User: Two sequences to start from. The target is leucyl/phenylalanyl-tRNA--protein transferase, a bacterial enzyme: MHFLTKDIKFPDVNEATKEGLLAIGGDLSLERLIHAYKHGIFPWFSQGDPILWWSPNPRFVLFPENLKISKSMKQLLRNNDFTVTVNQAFKEVITECSKVKRNGQEGTWITGGMIEAYSKLHELGYASSVEVWKDNELVGGLYGVDLNNGVFCGESMFSKESNASKVAFITFIQSTNYKLIDCQVYTNHLESLGAEEIHRDIFLEYLGS
The binder is a 76-residue minibinder, and this is the starting design: QMSEELQELKKQIAKMFRRYQKKFGISESDLEELENADEEELIKIVEEFMKDFFRYFLKEADDDGESSFFFNVAKQ

Here is the predicted structure of the unmutated complex.
Amino acid sequence: MHFLTKDIKFPDVNEATKEGLLAIGGDLSLERLIHAYKHGIFPWFSQGDPILWWSPNPRFVLFPENLKISKSMKQLLRNNDFTVTVNQAFKEVITECSKVKRNGQEGTWITGGMIEAYSKLHELGYASSVEVWKDNELVGGLYGVDLNNGVFCGESMFSKESNASKVAFITFIQSTNYKLIDCQVYTNHLESLGAEEIHRDIFLEYLGS
Amino acid sequence: QMSEELQELKKQIAKMFRRYQKKFGISESDLEELENADEEELIKIVEEFMKDFFRYFLKEADDDGESSFFFNVAKQ
């Protein structure tokens, strides 16, 4: 692992720790963020902490053809009160993601600097949001980075009503043509939807690095 | 001799260690070692700390049975 300087550079991802910590420091400039995502690197840190940069091995991903949809979820998708849109309310989606509290964690989650940086990525066409509406209210959604390379790098999602984030995720994948969804690190939730661990080198091949 | 950039980053790292001091059982001697570390020593100290930090956050990502979150804490 390395400490960053002002230079827009990252060490080789093979220098990451076993946990995937690659680097500490730097900034959230558009140039640095784009460079990071092109190389399979993402920022993950808490408010008040230094910026932490990660490239996990294994990498957690979903191949869209491997998407698993339970019987009950298929039934919900056919008969529900949800409307799904894309890129209609990016700032609202990332803001709602920033309000979600996690058990045992304190402080702000996604805050002003991250919201501003990723909203600028969105304005440039490098980040996308999925919205789930019920009765004209935003009840779920997700956002991620899209460098137009066939990989969607999922960042965060929220759900105010049961299954709203699953509806966003499944509907988005079924309506798009990505070759790979980057899920970053393992979760039971995304494993149940068909996500799997692959070697980081294989993931990087999909990025074109 | 540390650069000014690295000295500033070291201060931020020390604040992070103090924020999680109770949670991860960080002793005052651990904090003293951090404060006196050169760059190479600081790297080793941080890498060891991040093992506990990463395990802690992986547990938090798995405990939700109803709401769905991508595990990604991208923060300022």
What does the binding site look like?

Expert: Everything here is computed, structures and outcomes alike; nothing has been measured. In the model, binder helices 1 and 3 and the C-terminal loop cover the site. The target offers greasy M1, F3, L21 and I24, aromatic W44 and W54, acidic E19 and D49, and a mixed stretch around E155, S156 and N188. At the start, binder L9, L42 and I43 lie against the target's F3, R19 pairs with its D49, and F70 rests on its E155 and S156.

User: The first design has four mutations: E5F and L42F on the helices, D62H at the end of helix 3, and S68D in the loop. I would appreciate it if you could let me know whether this set tends to improve or spoil binding to the target.

Expert: It is predicted to spoil it, by a large margin, so the start remains the working design. D62 hydrogen-bonds to the backbone of the target's N188; H62 packs on Y186 instead. F42 still meets F3, but L6 and I13 lose it. F5 swaps K6 for T5, and position 68 makes little contact either way. The lost hydrogen bond may contribute, though four mutations came together.

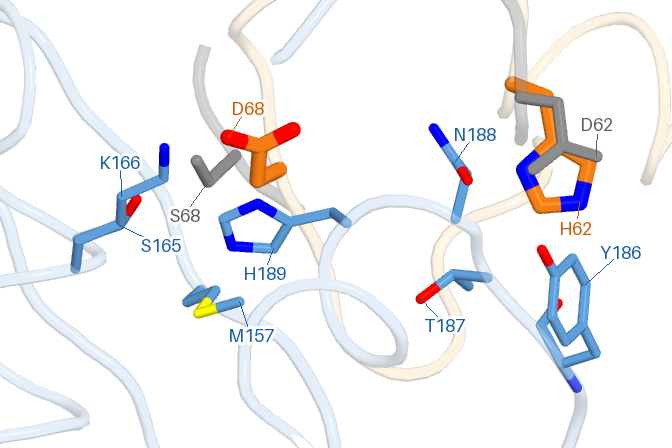
S68D and D62H in close-up, old side chains gray and new ones orange, with the target's M157, Y186, N188 and H189 in blue. These views use one predicted model apiece and draw its polar contacts as dashes; the description keeps to bonds found in a majority of the models.

User: On the same working design, take Q12M, V46E, F70K and K75E. Explain what they do to the binding of the binder.

Expert: They are predicted to impair it severely, and the working design stays. Before, Q12 packs on the target's P50, V46 on M1, F70 on E155 and S156, and K75 on W109. The new model is too uncertain to read contacts from. One plausible problem is V46E, which puts a charge where a greasy side chain met M1.

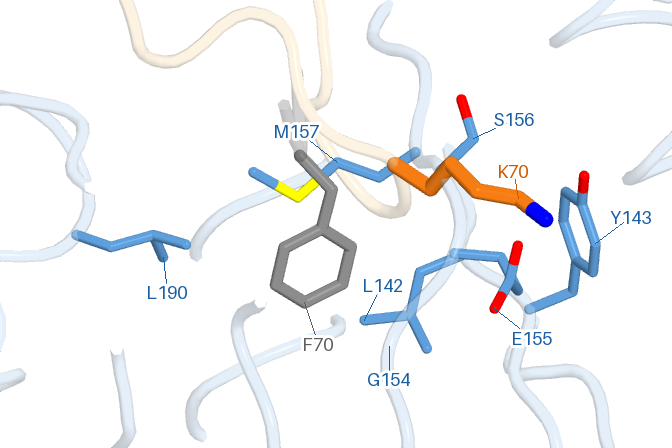
F70K laid onto the earlier design's pose, near the target's E155, S156 and M157.

User: Next come K23R in helix 1 and F69M in the loop. Tell me what they do to affinity for the target.

Expert: Predicted affinity is about unchanged, so neither is carried forward. Residue 23 has no steady contact as lysine or arginine. F69 only grazes the target's M157 and H189, and M69 only M157. Side chains that touch so little probably have little to change.

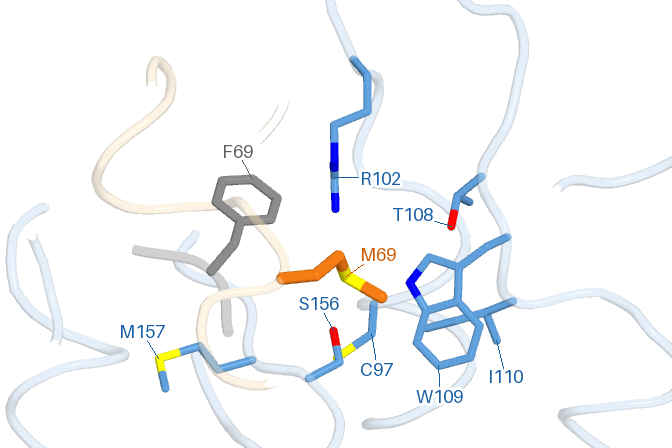
F69M beside the target's S156, M157 and W109.

User: Another design combines F57Y and D62N in helix 3 with F70N and K75P in the loop. What does the set do to the strength of the complex?

Expert: It is predicted to strengthen it, and all four mutations enter the working design. Y57 keeps F57's packing on the target's W44 and adds hydrogen bonds to S46. N62 keeps the bond to N188's backbone. N70 gains hydrogen bonds to S156 and to M157's backbone, while P75 trades W109 for a backbone hydrogen bond to S46. The pose also shifts, bringing F69 onto S165 and K166. The added polar contacts probably help, but the credit can't be divided.

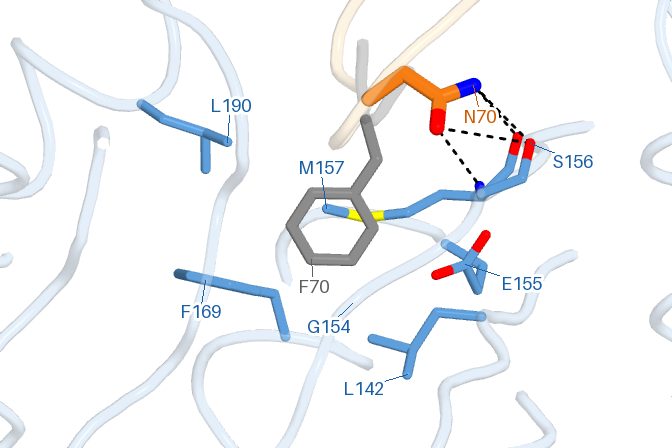
F70N near the target's E155, S156 and M157.

User: From that new working design, try Q12F, I13L, F54W and F71L. Does this set tend to improve or spoil binding?

Expert: The prediction is that it spoils it, so the working design stands. F71 had been packing among the target's L142, G154, M157, F169 and C183; L71 leaves them for Q184 and a backbone hydrogen bond to W44. F12 still packs on P50, L13 loses its firm hold on F3, and W54 gains V185. Leucine, smaller and not aromatic, may fill the F71 pocket less well.

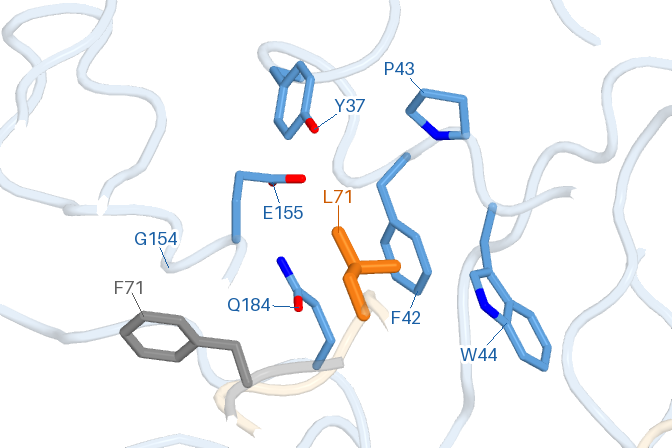
F71L, with the old binder laid onto the new pose, near the target's W44, E155 and Q184.

User: Now L9Q in helix 1, L58M in helix 3, and D64A and E66A in the loop. Explain what they do to binding.

Expert: They are predicted to impair it, and none is kept. L9 packs on the target's F3, I24 and G25; Q9 keeps only F3 and adds a hydrogen bond to L4's backbone. M58 holds V185 just as L58 did, and positions 64 and 66 hardly meet the target. A polar side chain in L9's greasy spot is the likeliest cost.

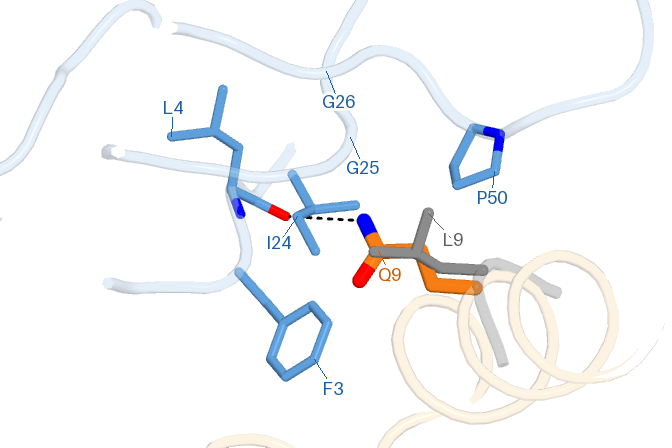
L9Q near the target's F3, I24 and G25.

User: Two prolines next: L58P in helix 3 and Q76P at the C-terminus. What happens to affinity for the target?

Expert: It is predicted to fall, so the working design is unchanged. L58 packs on the target's V185, and P58 has no steady contact. Q76 gives up a hydrogen bond to E106's backbone, while P76 makes a backbone one to S46. Proline tends to disrupt helices, which may be the trouble at 58.

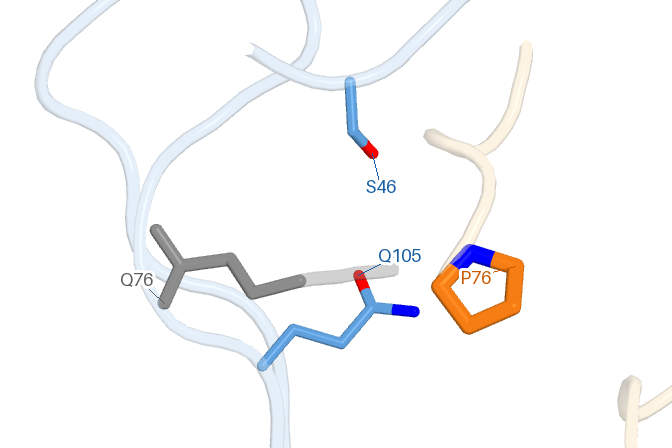
Q76P, with the old binder laid onto the new pose, near the target's S46 and Q105.

User: Then M16Q and R19T in helix 1, A61P in helix 3 and Q76F at the C-terminus. What do they do to the strength of the complex?

Expert: They are expected to weaken it greatly, and the working design holds. Q16 still packs on the target's D49 and hydrogen-bonds to it, but loses P50. T19 loses R19's salt bridge with D49, and F76 finds no steady partner. F69 also slips off S165, F169 and L190. Losing the charge pair at 19 is a likely factor among several.

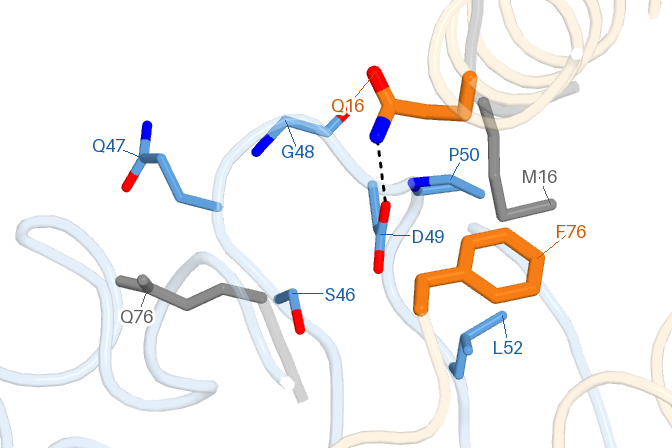
M16Q and Q76F, with the old binder laid onto the new pose, near the target's S46, D49 and P50.

User: Consider M16Y with N62H on the working design. Does the pair tend to improve or spoil binding?

Expert: It is predicted to spoil it badly, and neither mutation is kept. Y16 packs on the target's D49 and P50, as M16 did. H62 makes no steady contact, so N62's hydrogen bond to N188's backbone goes. Y57 also loses W44, and N70 its bond to S156. The loss at 62 may matter, but the pair was not separated.

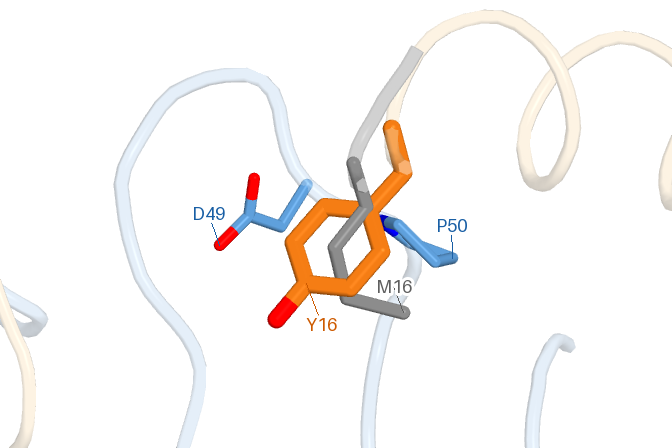
M16Y against the target's D49 and P50.

User: The next set is E5Y and I13V in helix 1, with S68P and F71L in the loop. Explain what it does to binding.

Expert: It is predicted to impair binding, so nothing changes in the working design. Y5 hydrogen-bonds to the backbones of the target's L4 and G26, but V13 loses F3. P68 trades a hydrogen bond to H189 for packing on M157 and L190. L71 again quits F71's pocket, this time for F42, W44, Q184 and V185. That vacancy may be costly, as it may have been with F71L before.

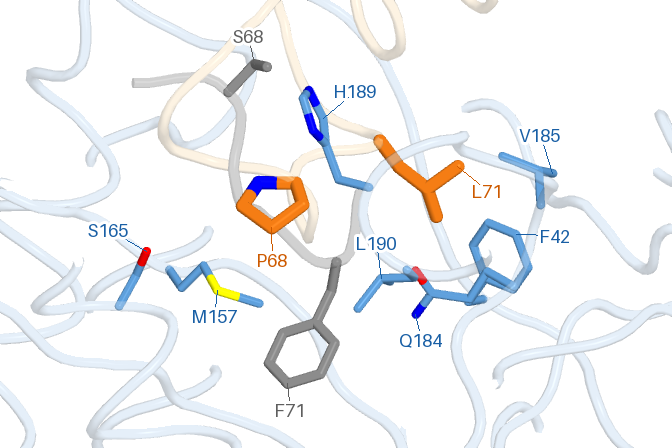
F71L and S68P, with the old binder laid onto the new pose, near the target's M157, Q184, V185 and H189.

User: Take Y20H in helix 1 and A74L in the loop. What do they do to affinity?

Expert: Leave it about unchanged, by prediction, and neither is carried forward. H20 keeps Y20's hydrogen bond to the target's D49. L74 stays on W44 and exchanges W109 for F45. Both replacements largely preserve the old roles, which fits the flat result.

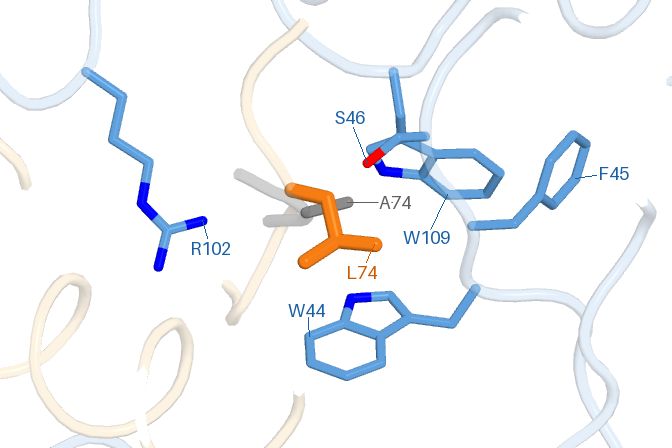
A74L near the target's W44, F45 and W109.

User: Now Y57L in helix 3, with E66L, S68N and A74Y in the loop. What do they do to the strength of the complex?

Expert: Nothing notable is predicted, and the working design stays. L57 keeps the target's W44 but drops the hydrogen bonds to S46. N68 loses the one to H189, and Y74 moves from W44 and W109 to S46. Elsewhere, I43 gains M1 and F71 a backbone hydrogen bond to W44. Such gains may offset the losses.

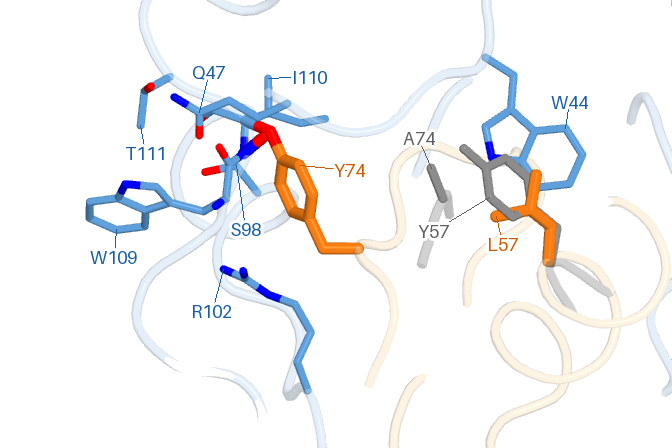
A74Y and Y57L, with the old binder laid onto the new pose, near the target's W44, Q47 and W109.

User: Try M50A in helix 3 with N72K in the loop. Does this pair tend to improve or spoil binding?

Expert: It is predicted to improve it, and both mutations join the working design. A50 keeps the target's L21 but gives up W54. N72 packs on and hydrogen-bonds to Q184; K72 keeps both, adds packing on F42 and W44, and forms a salt bridge with E155. The new pairing of opposite charges is a plausible source of the gain, though M50A came with it.

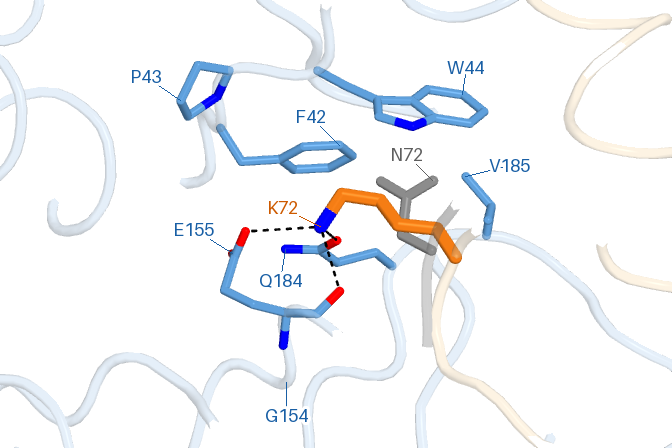
N72K near the target's F42, W44, E155 and Q184.

User: On this updated design, make L42K and E47D, both in helix 3. Explain what they do to binding.

Expert: They are predicted to impair it severely, so neither is kept. L42 packs on the target's F3, and K42 has no steady contact. E47 hydrogen-bonds to M1's backbone and packs on M1 and T17; the shorter D47 hardly reaches M1. A charge replacing a greasy contact at 42 probably hurts, but the loss at 47 may too.

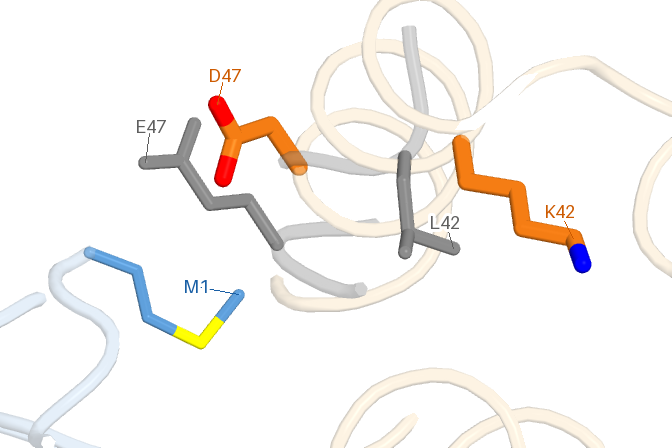
E47D and L42K, with the old binder laid onto the new pose, near the target's M1.

User: Next, F53W in helix 3, with S67G, F69M and N70K in the loop. What do they do to affinity?

Expert: Predicted affinity stays about the same, and the working design is retained. W53 keeps the target's W44, F45, L52 and W54. M69 keeps most of F69's pocket, including M157, F169 and L193. K70, however, loses N70's hydrogen bonds to S156 and M157's backbone. The contacts don't show why that loss costs so little.

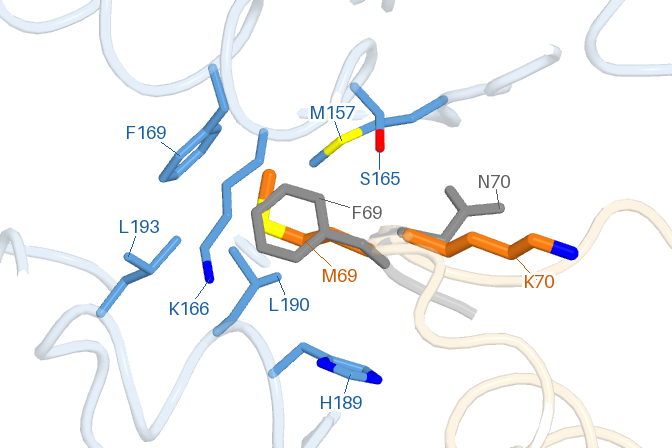
F69M and N70K near the target's M157, F169, H189 and L193.

User: Then L9N and M16P in helix 1, A50L in helix 3 and P75Q in the loop. What do they do to the strength of the complex?

Expert: They are predicted to weaken it greatly, and none is carried forward. N9 keeps the target's F3 but loses G25 and P50. P16 loses D49, and Q75 loses W44, F45 and S46. L50 does gain L52 beside L21. A proline within helix 1 is a likely problem, though not the only candidate.

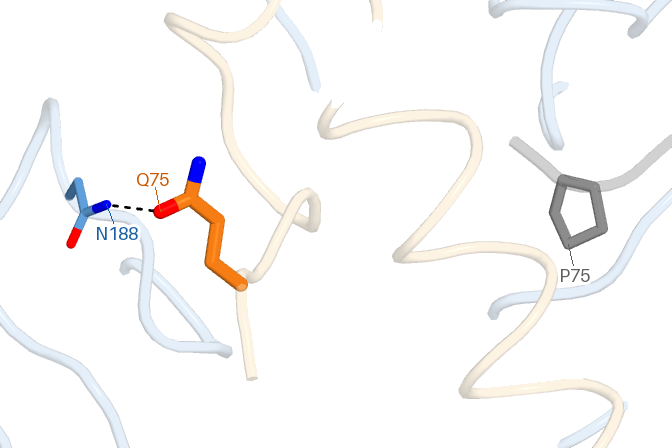
P75Q, with the old binder laid onto the new pose, near the target's N188.

User: Consider M16Q, I43G, F69P and K72G together. Do they tend to improve or spoil binding?

Expert: The prediction is that they spoil it, by a large margin, so the working design stands. G43 scarcely meets the target's M1 and F3. P69 keeps only M157 from F69's pocket, and G72 loses the salt bridge with E155. Q16 hydrogen-bonds to D49, yet R19 loses its salt bridge there. Removing so much side chain probably leaves the interface thinner.

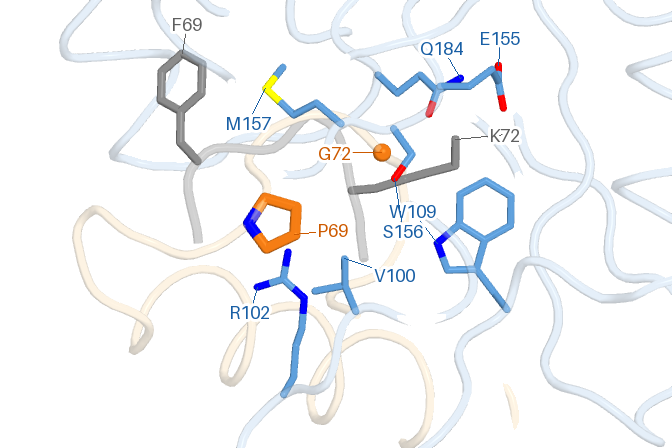
F69P and K72G near the target's E155, M157 and Q184.

User: And L42F and A50L in helix 3, with F69Y and V73I in the loop? Explain what they do to binding.

Expert: They are predicted to impair it severely, and the working design is unchanged. F42 still packs on the target's F3 and L50 on L21. Y69 gains a hydrogen bond to K166 but loses M157, S165, F169 and L190. I73 loses V73's backbone hydrogen bond to W44. Tyrosine's added polarity may suit the greasy part of the pocket poorly.

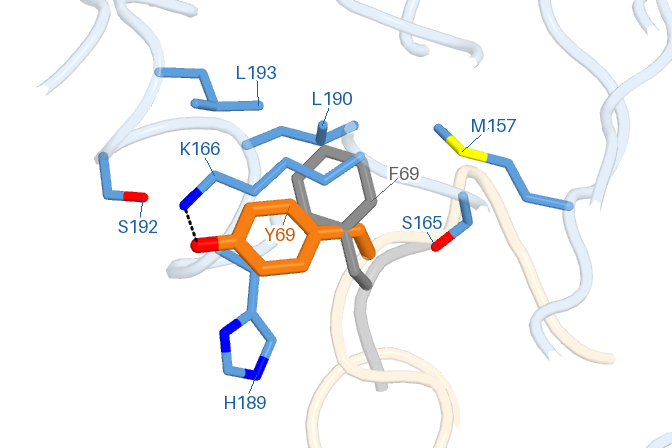
F69Y near the target's M157, K166, H189 and L193.

User: Which design is the overall best, and what does this target want from a binder?

Expert: The best is the working design with F57Y, D62N, F70N, K75P, M50A and N72K, predicted to bind far better than the start: QMSEELQELKKQIAKMFRRYQKKFGISESDLEELENADEEELIKIVEEFAKDFFRYYLKEANDDGESSFNFKVAPQ

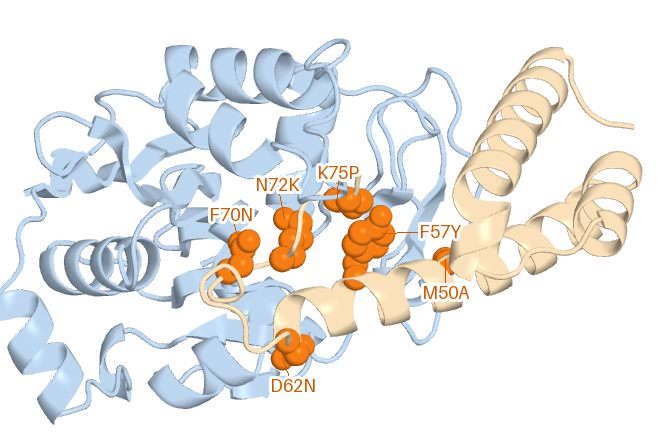
The whole final complex, target pale blue and binder pale orange, with the side chains that differ from the start as orange spheres.

Expert: The predictions favor greasy side chains at 9, 42 and 43, facing the target's M1 and F3, and a phenylalanine at 71 in the pocket around M157 and F169. Position 69 accepts phenylalanine or methionine, but sets with proline or tyrosine there fare badly. They also favor R19 opposite D49, K72 opposite E155, E47 at M1, and asparagine at 62, where both sets with histidine do poorly. Hydrogen bonds from 57 and 70 look useful but not essential, since sets lacking them can hold level. Every set that changes M16 fares much worse, so keeping it looks prudent. Avoid charge at 42 and probably 46, polar residues at 9, and proline inside the helices; in the loop, P75 sits well. Most of these mutations were tried in groups, so each lesson is a lead rather than a proof.